Engineer: The target is a DUF5615 family PIN-like protein from a Chloroflexota bacterium.

Target sequence: MASAAPHLYIALYTDEDVYGVVAEQIRANGYDALSVFEAQKMGLEDYEQLEFAIAQERAILTHNMGDFERLHKQYQSERKQHFGIVVAPQWEIGVIIKRVLNMLDRVDAEQMKNQYHHLGEFK

Starting minibinder: QPPVFTGEERDSLKEVERLARIIAADPNQPDLARELESIVDGLPVPAAFAAIELVREAREEQRRRQ

Analyst: The structures are predictions, and every statement about binding rests on computed assessments of their interfaces rather than on measurement.

Engineer: What does Val45Tyr do to the binder?

Analyst: The predicted effect is strongly negative. Val45, in the binder's third helix, rests against the target's Ala5, and with tyrosine there is no reliable model of the complex. The ring may be too large for that spot.

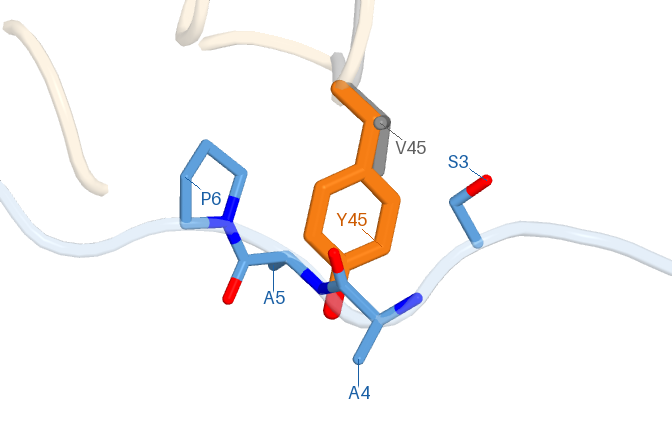
Val45Tyr is overlaid on the earlier pose near target residues Ser3 to Pro6, with the old side chain gray, the new one orange and the target's residues blue. Each close-up shows one of several predicted models, with close polar atoms joined by dashes; the text goes by what most predictions agree on, which may be fewer bonds.

Engineer: And Val45Ala?

Analyst: It scores about level with the starting design, which remains the current lead. Alanine still touches the target's Ala5, so valine's extra methyl groups seem to add little.

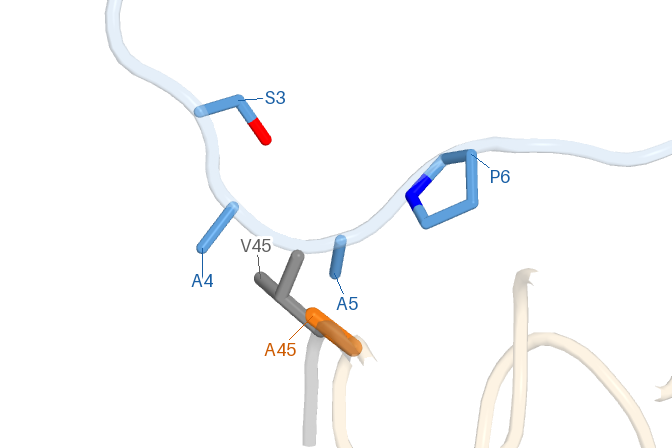
Val45Ala is shown with target residues Ser3 to Pro6.

Engineer: What about Glu37Asp, in the second helix?

Analyst: Predicted binding is stronger, and this mutant becomes the current lead. Both side chains lie against the target's Tyr9, so the contacts don't explain the gain. The replacement keeps the negative charge on a side chain one carbon shorter, which may fit more comfortably.

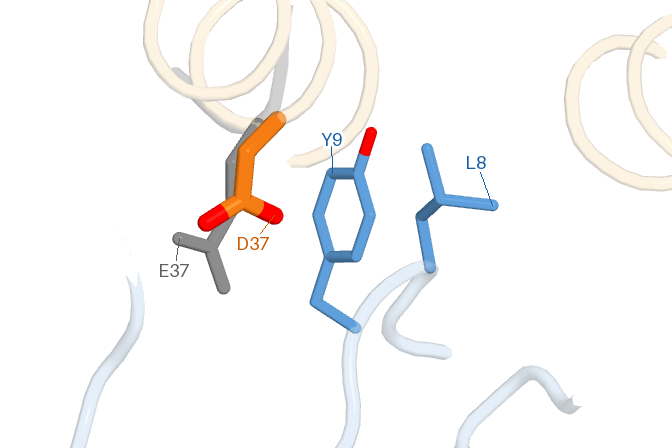
Glu37Asp appears beside the target's Leu8 and Tyr9.

Engineer: How does Ala33Arg fare, in the same helix?

Analyst: It scores above the current lead and is carried forward along with Asp37. Alanine touches only the target's Tyr9. Arginine keeps that contact, lies against the target's Tyr31, and hydrogen-bonds to both Tyr31 and the backbone of Asn29. Its reach and its hydrogen-bond donors probably account for the gain. Elsewhere, the binder's Pro27 meets the target's Asp105, while the binder's Pro30 and Arg59 lose their packing against the target's Asn29 and Arg106, respectively.

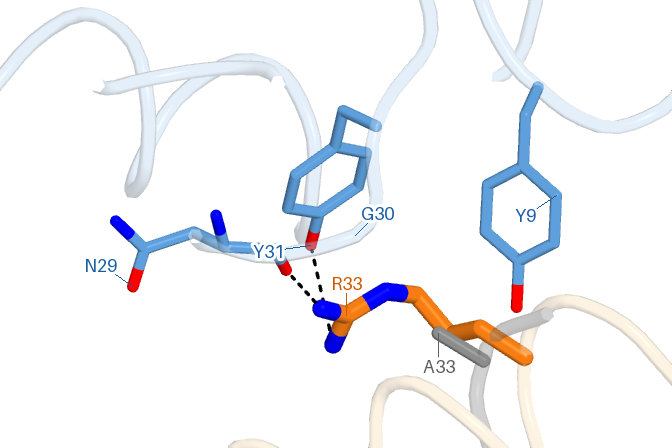
Ala33Arg is drawn with the target's Tyr9, Asn29, Gly30 and Tyr31.

Engineer: What happens with Asp37Phe?

Analyst: Predicted binding is much weaker. Phenylalanine still sits against the target's Tyr9, but the binder's Asp41 loses its hydrogen bond to the target's His7. The binder's Pro30 and Arg34 pick up contacts in the target's Arg27 to Gly30 stretch, apparently without making up for it. The ring may shift how the helix sits.

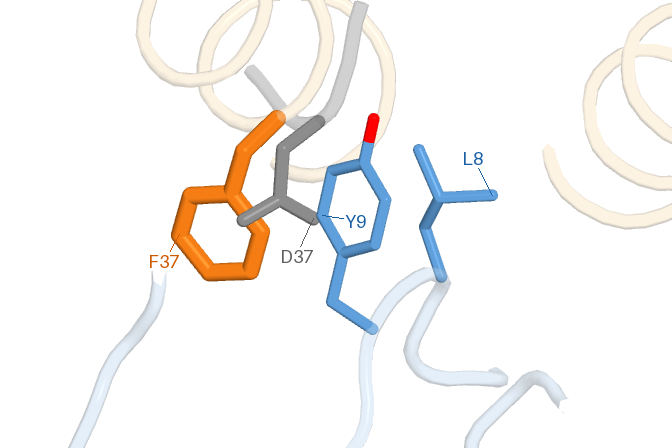
Asp37Phe is shown next to the target's Leu8 and Tyr9.

Engineer: And Asp41Leu, one turn along the helix?

Analyst: That mutant scores far below the current lead. Aspartate hydrogen-bonds to the target's His7, which a leucine side chain cannot do, and no trustworthy binding arrangement emerges. This suggests that the polar contact helps anchor the second helix.

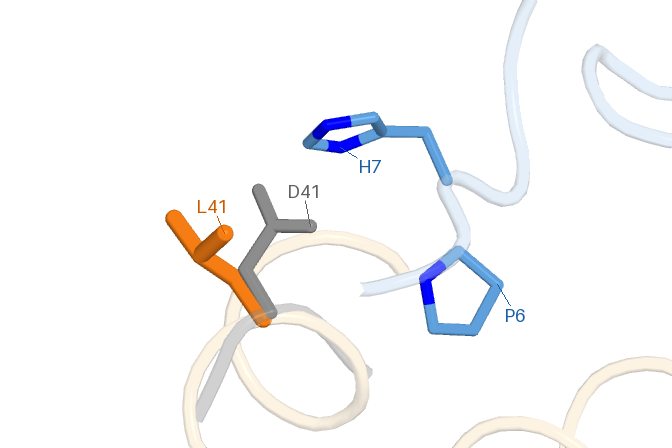
Asp41Leu is superimposed on the earlier pose by the target's Pro6 and His7.

Engineer: What does Ala48Leu do in the third helix?

Analyst: Its predicted effect is sharply negative. Alanine's methyl group sits against the target's Pro6, and with leucine the binder's placement becomes uncertain. Both residues are nonpolar, so lack of room is the likely problem.

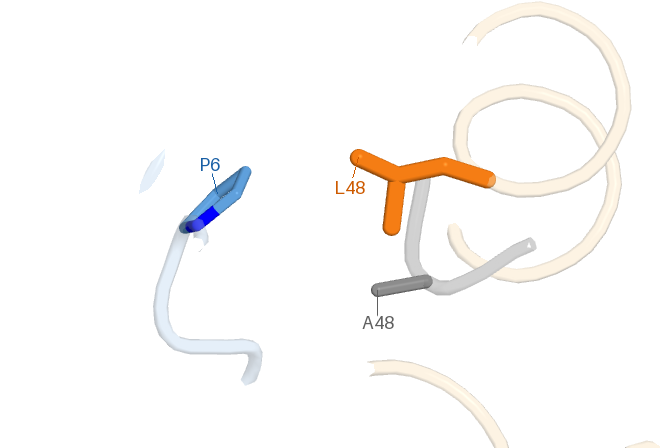
Ala48Leu is shown with the target's Pro6.

Engineer: How about Arg56Gln, further along that helix?

Analyst: Binding is predicted to be far weaker. Arginine forms a salt bridge with the target's Asp108 and leans on its Gln111. Glutamine hydrogen-bonds to both but carries no charge, so neutral hydrogen bonds appear to be a poor substitute for the ion pair.

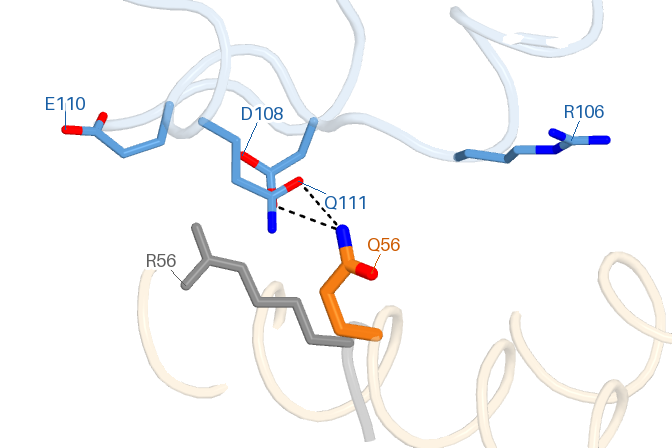
Arg56Gln appears among the target's Arg106, Asp108, Glu110 and Gln111.

Engineer: What comes of Val45Trp?

Analyst: It scores well below the current lead. Tryptophan lies against the target's Pro6 in place of valine's contact with Ala5. Taken with the tyrosine and alanine mutants, this suggests that the position accepts small side chains but accommodates large rings poorly.

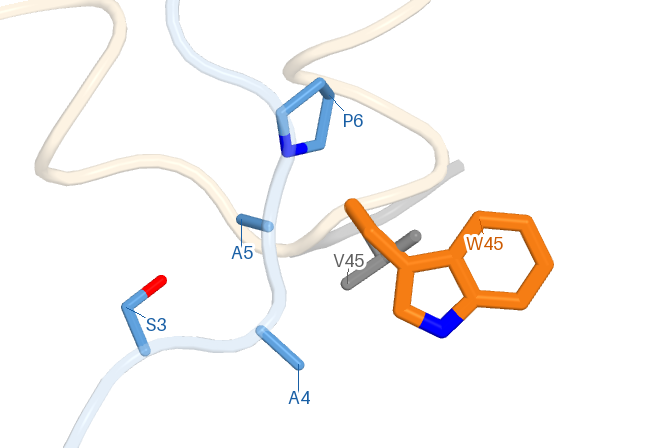
Val45Trp is drawn alongside target residues Ser3 to Pro6.

Engineer: And Pro27Lys, in the loop before the binder's second helix?

Analyst: The predicted effect is positive, so Lys27 joins Arg33 and Asp37 in the current lead. Proline only rests against the target's Asp105, whereas lysine keeps that contact and adds a salt bridge, a plausible source of the gain. The binder's Pro30 also returns to the target's Asn29, and the binder's Arg34 touches the target's Gly30 and hydrogen-bonds to the backbone of its Arg27.

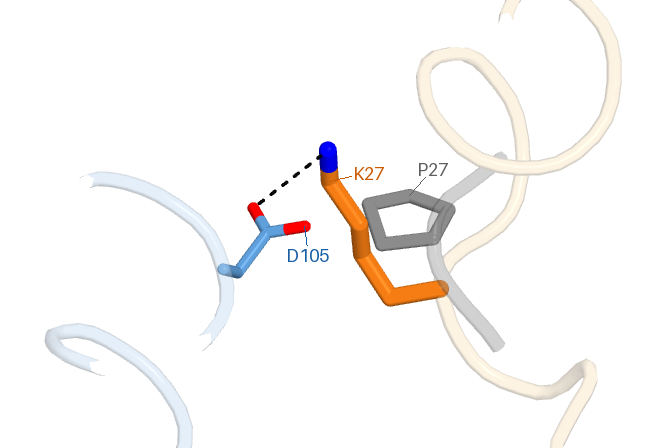
Pro27Lys is shown with the target's Asp105.

Engineer: With Lys27 in place, what does Asp37Phe do?

Analyst: Once more, predicted binding is much weaker. The ring contacts the target's Tyr9, as aspartate does, and the hydrogen bond from the binder's Asp41 to the target's His7 again disappears. The same loss in both backgrounds strengthens the inference that phenylalanine disturbs this neighboring contact.

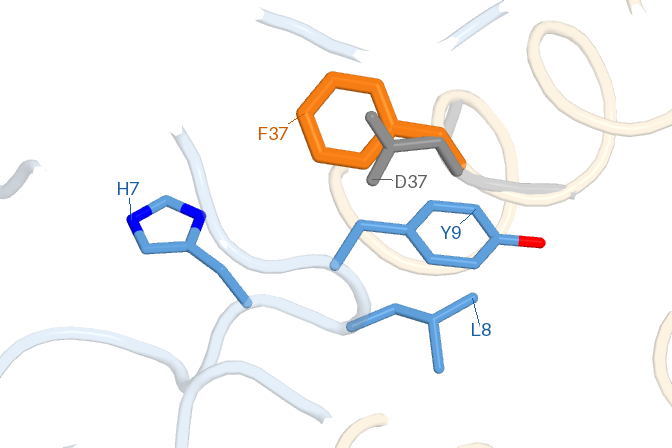
Asp37Phe appears with the target's His7, Leu8 and Tyr9.

Engineer: What about Arg33Glu?

Analyst: The mutant scores far below the current lead. Arginine lies against the target's Tyr9 and Tyr31 and hydrogen-bonds to Tyr31 and the Asn29 backbone, whereas glutamate yields no dependable model of the complex. It is shorter, oppositely charged and unable to donate a hydrogen bond to a backbone carbonyl, any of which could matter.

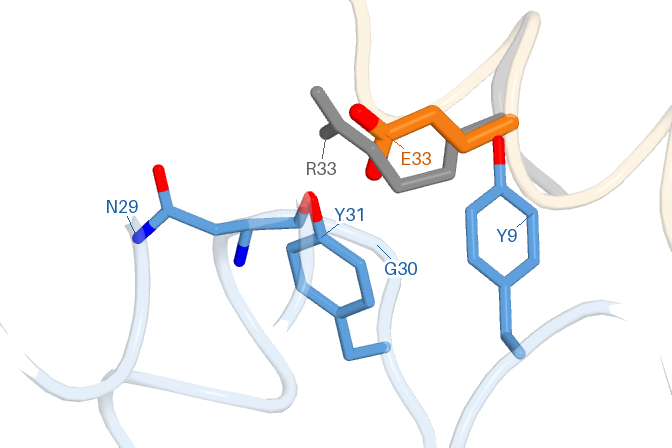
Arg33Glu is laid onto the earlier pose near the target's Tyr9, Asn29, Gly30 and Tyr31.

Engineer: How does Arg59Lys compare, in the third helix?

Analyst: Predicted binding is essentially unchanged, and the current lead keeps arginine. Either residue hydrogen-bonds to the backbone of the target's Asp105, so a long, positively charged donor of either kind seems sufficient.

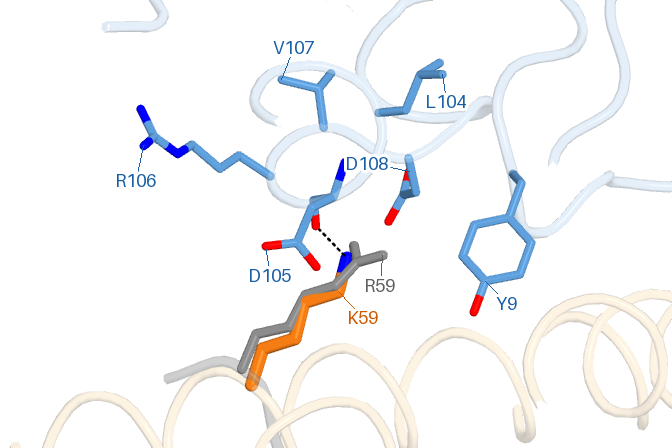
Arg59Lys is drawn with the target's Tyr9 and Leu104 to Asp108.

Engineer: And Asp37Leu?

Analyst: The predicted effect is heavily negative. Leucine keeps the contact with the target's Tyr9, and the binder's Arg34 gains a hydrogen bond to the target's Ala28 backbone. However, the binder's Asp41 loses its bond to His7, and its Val45 and Arg56 stop packing against the target's Pro6 and Gln111, respectively. Every residue tried at position 37 touches Tyr9, so the preference probably reflects how well a short, acidic side chain lets the surrounding interface settle.

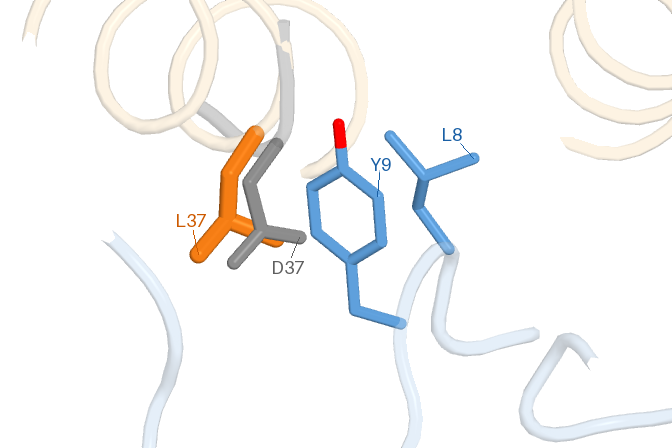
Asp37Leu is shown beside the target's Leu8 and Tyr9.

Engineer: What does Leu36Phe do next door?

Analyst: It scores a long way below the current lead. The binder's Leu36 nestles against the target's Leu8, as do the binder's Val40, Ile52 and Val55. With phenylalanine, the complex cannot be modelled convincingly, perhaps because a rigid ring overfills that hydrophobic cluster.

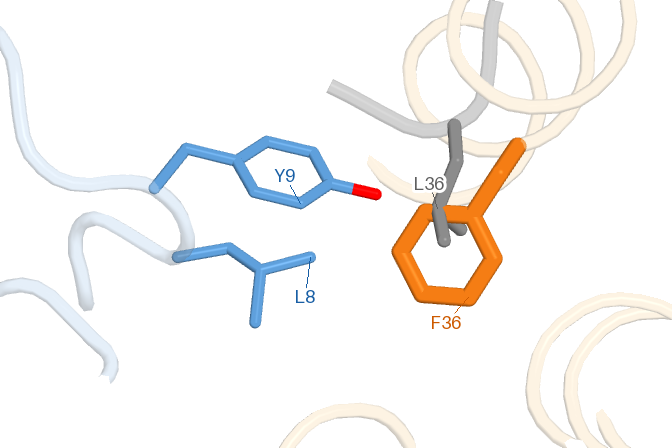
Leu36Phe appears with the target's Leu8 and Tyr9.

Engineer: And Arg56Ile?

Analyst: Predicted binding is weaker. Arginine's salt bridge to the target's Asp108 and its contact with Gln111 are gone, and isoleucine only grazes Asp108. Both neutral replacements lose ground, which points to a need for positive charge, though the contacts don't explain why glutamine costs more.

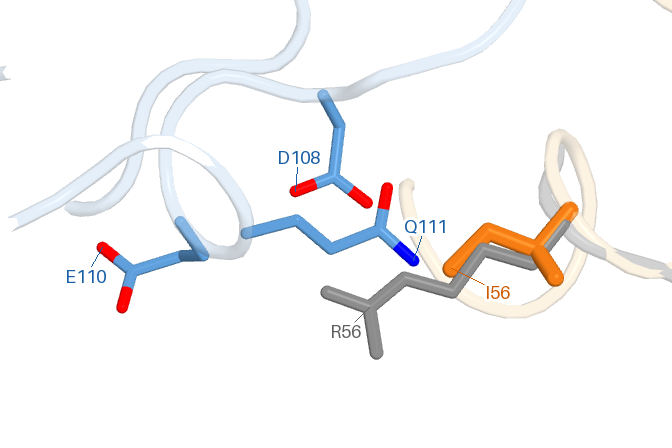
Arg56Ile is drawn with the target's Asp108, Glu110 and Gln111.

Engineer: Which design is best overall?

Analyst: The one combining Glu37Asp, Ala33Arg and Pro27Lys. It scores far above the starting design, and its interface is predicted with confidence.

Final sequence: QPPVFTGEERDSLKEVERLARIIAADKNQPDLRRELDSIVDGLPVPAAFAAIELVREAREEQRRRQ

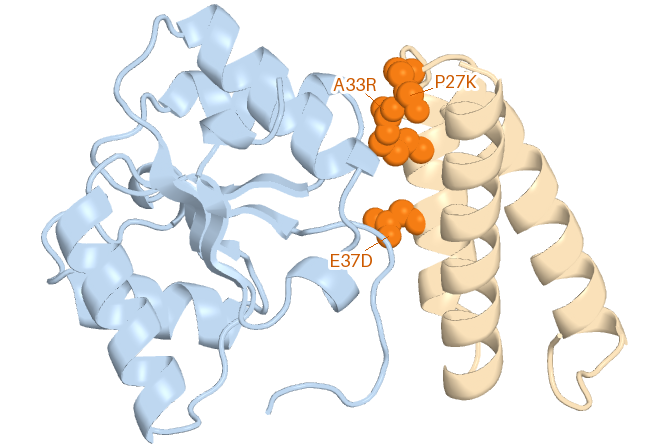
The whole final complex is shown with the target pale blue, the binder pale orange and the side chains that differ from the start as orange spheres.

Engineer: So what does this target want from a binder?

Analyst: The predictions favor a close nonpolar fit around the target's Ala5, Pro6 and Leu8. On the binder, that means leucine at 36, alanine at 48, and valine or alanine at 45. The binder's Val40, Phe49, Ile52 and Val55 complete this surface, though no replacement tests them.

Around that patch, the predictions favor specific polar partners. The binder's Lys27 and Arg56 pair with the target's Asp105 and Asp108, and arginine or lysine at 59 reaches the Asp105 backbone. The binder's Arg33 engages the target's Tyr9, Asn29 and Tyr31, its Asp37 sits by Tyr9, and its Asp41 hydrogen-bonds to His7.

The changes to avoid, by the same predictions, are extra bulk at binder positions 36, 45 and 48, hydrophobic residues at 37 and 41, glutamate at 33, and loss of the positive charge at 56.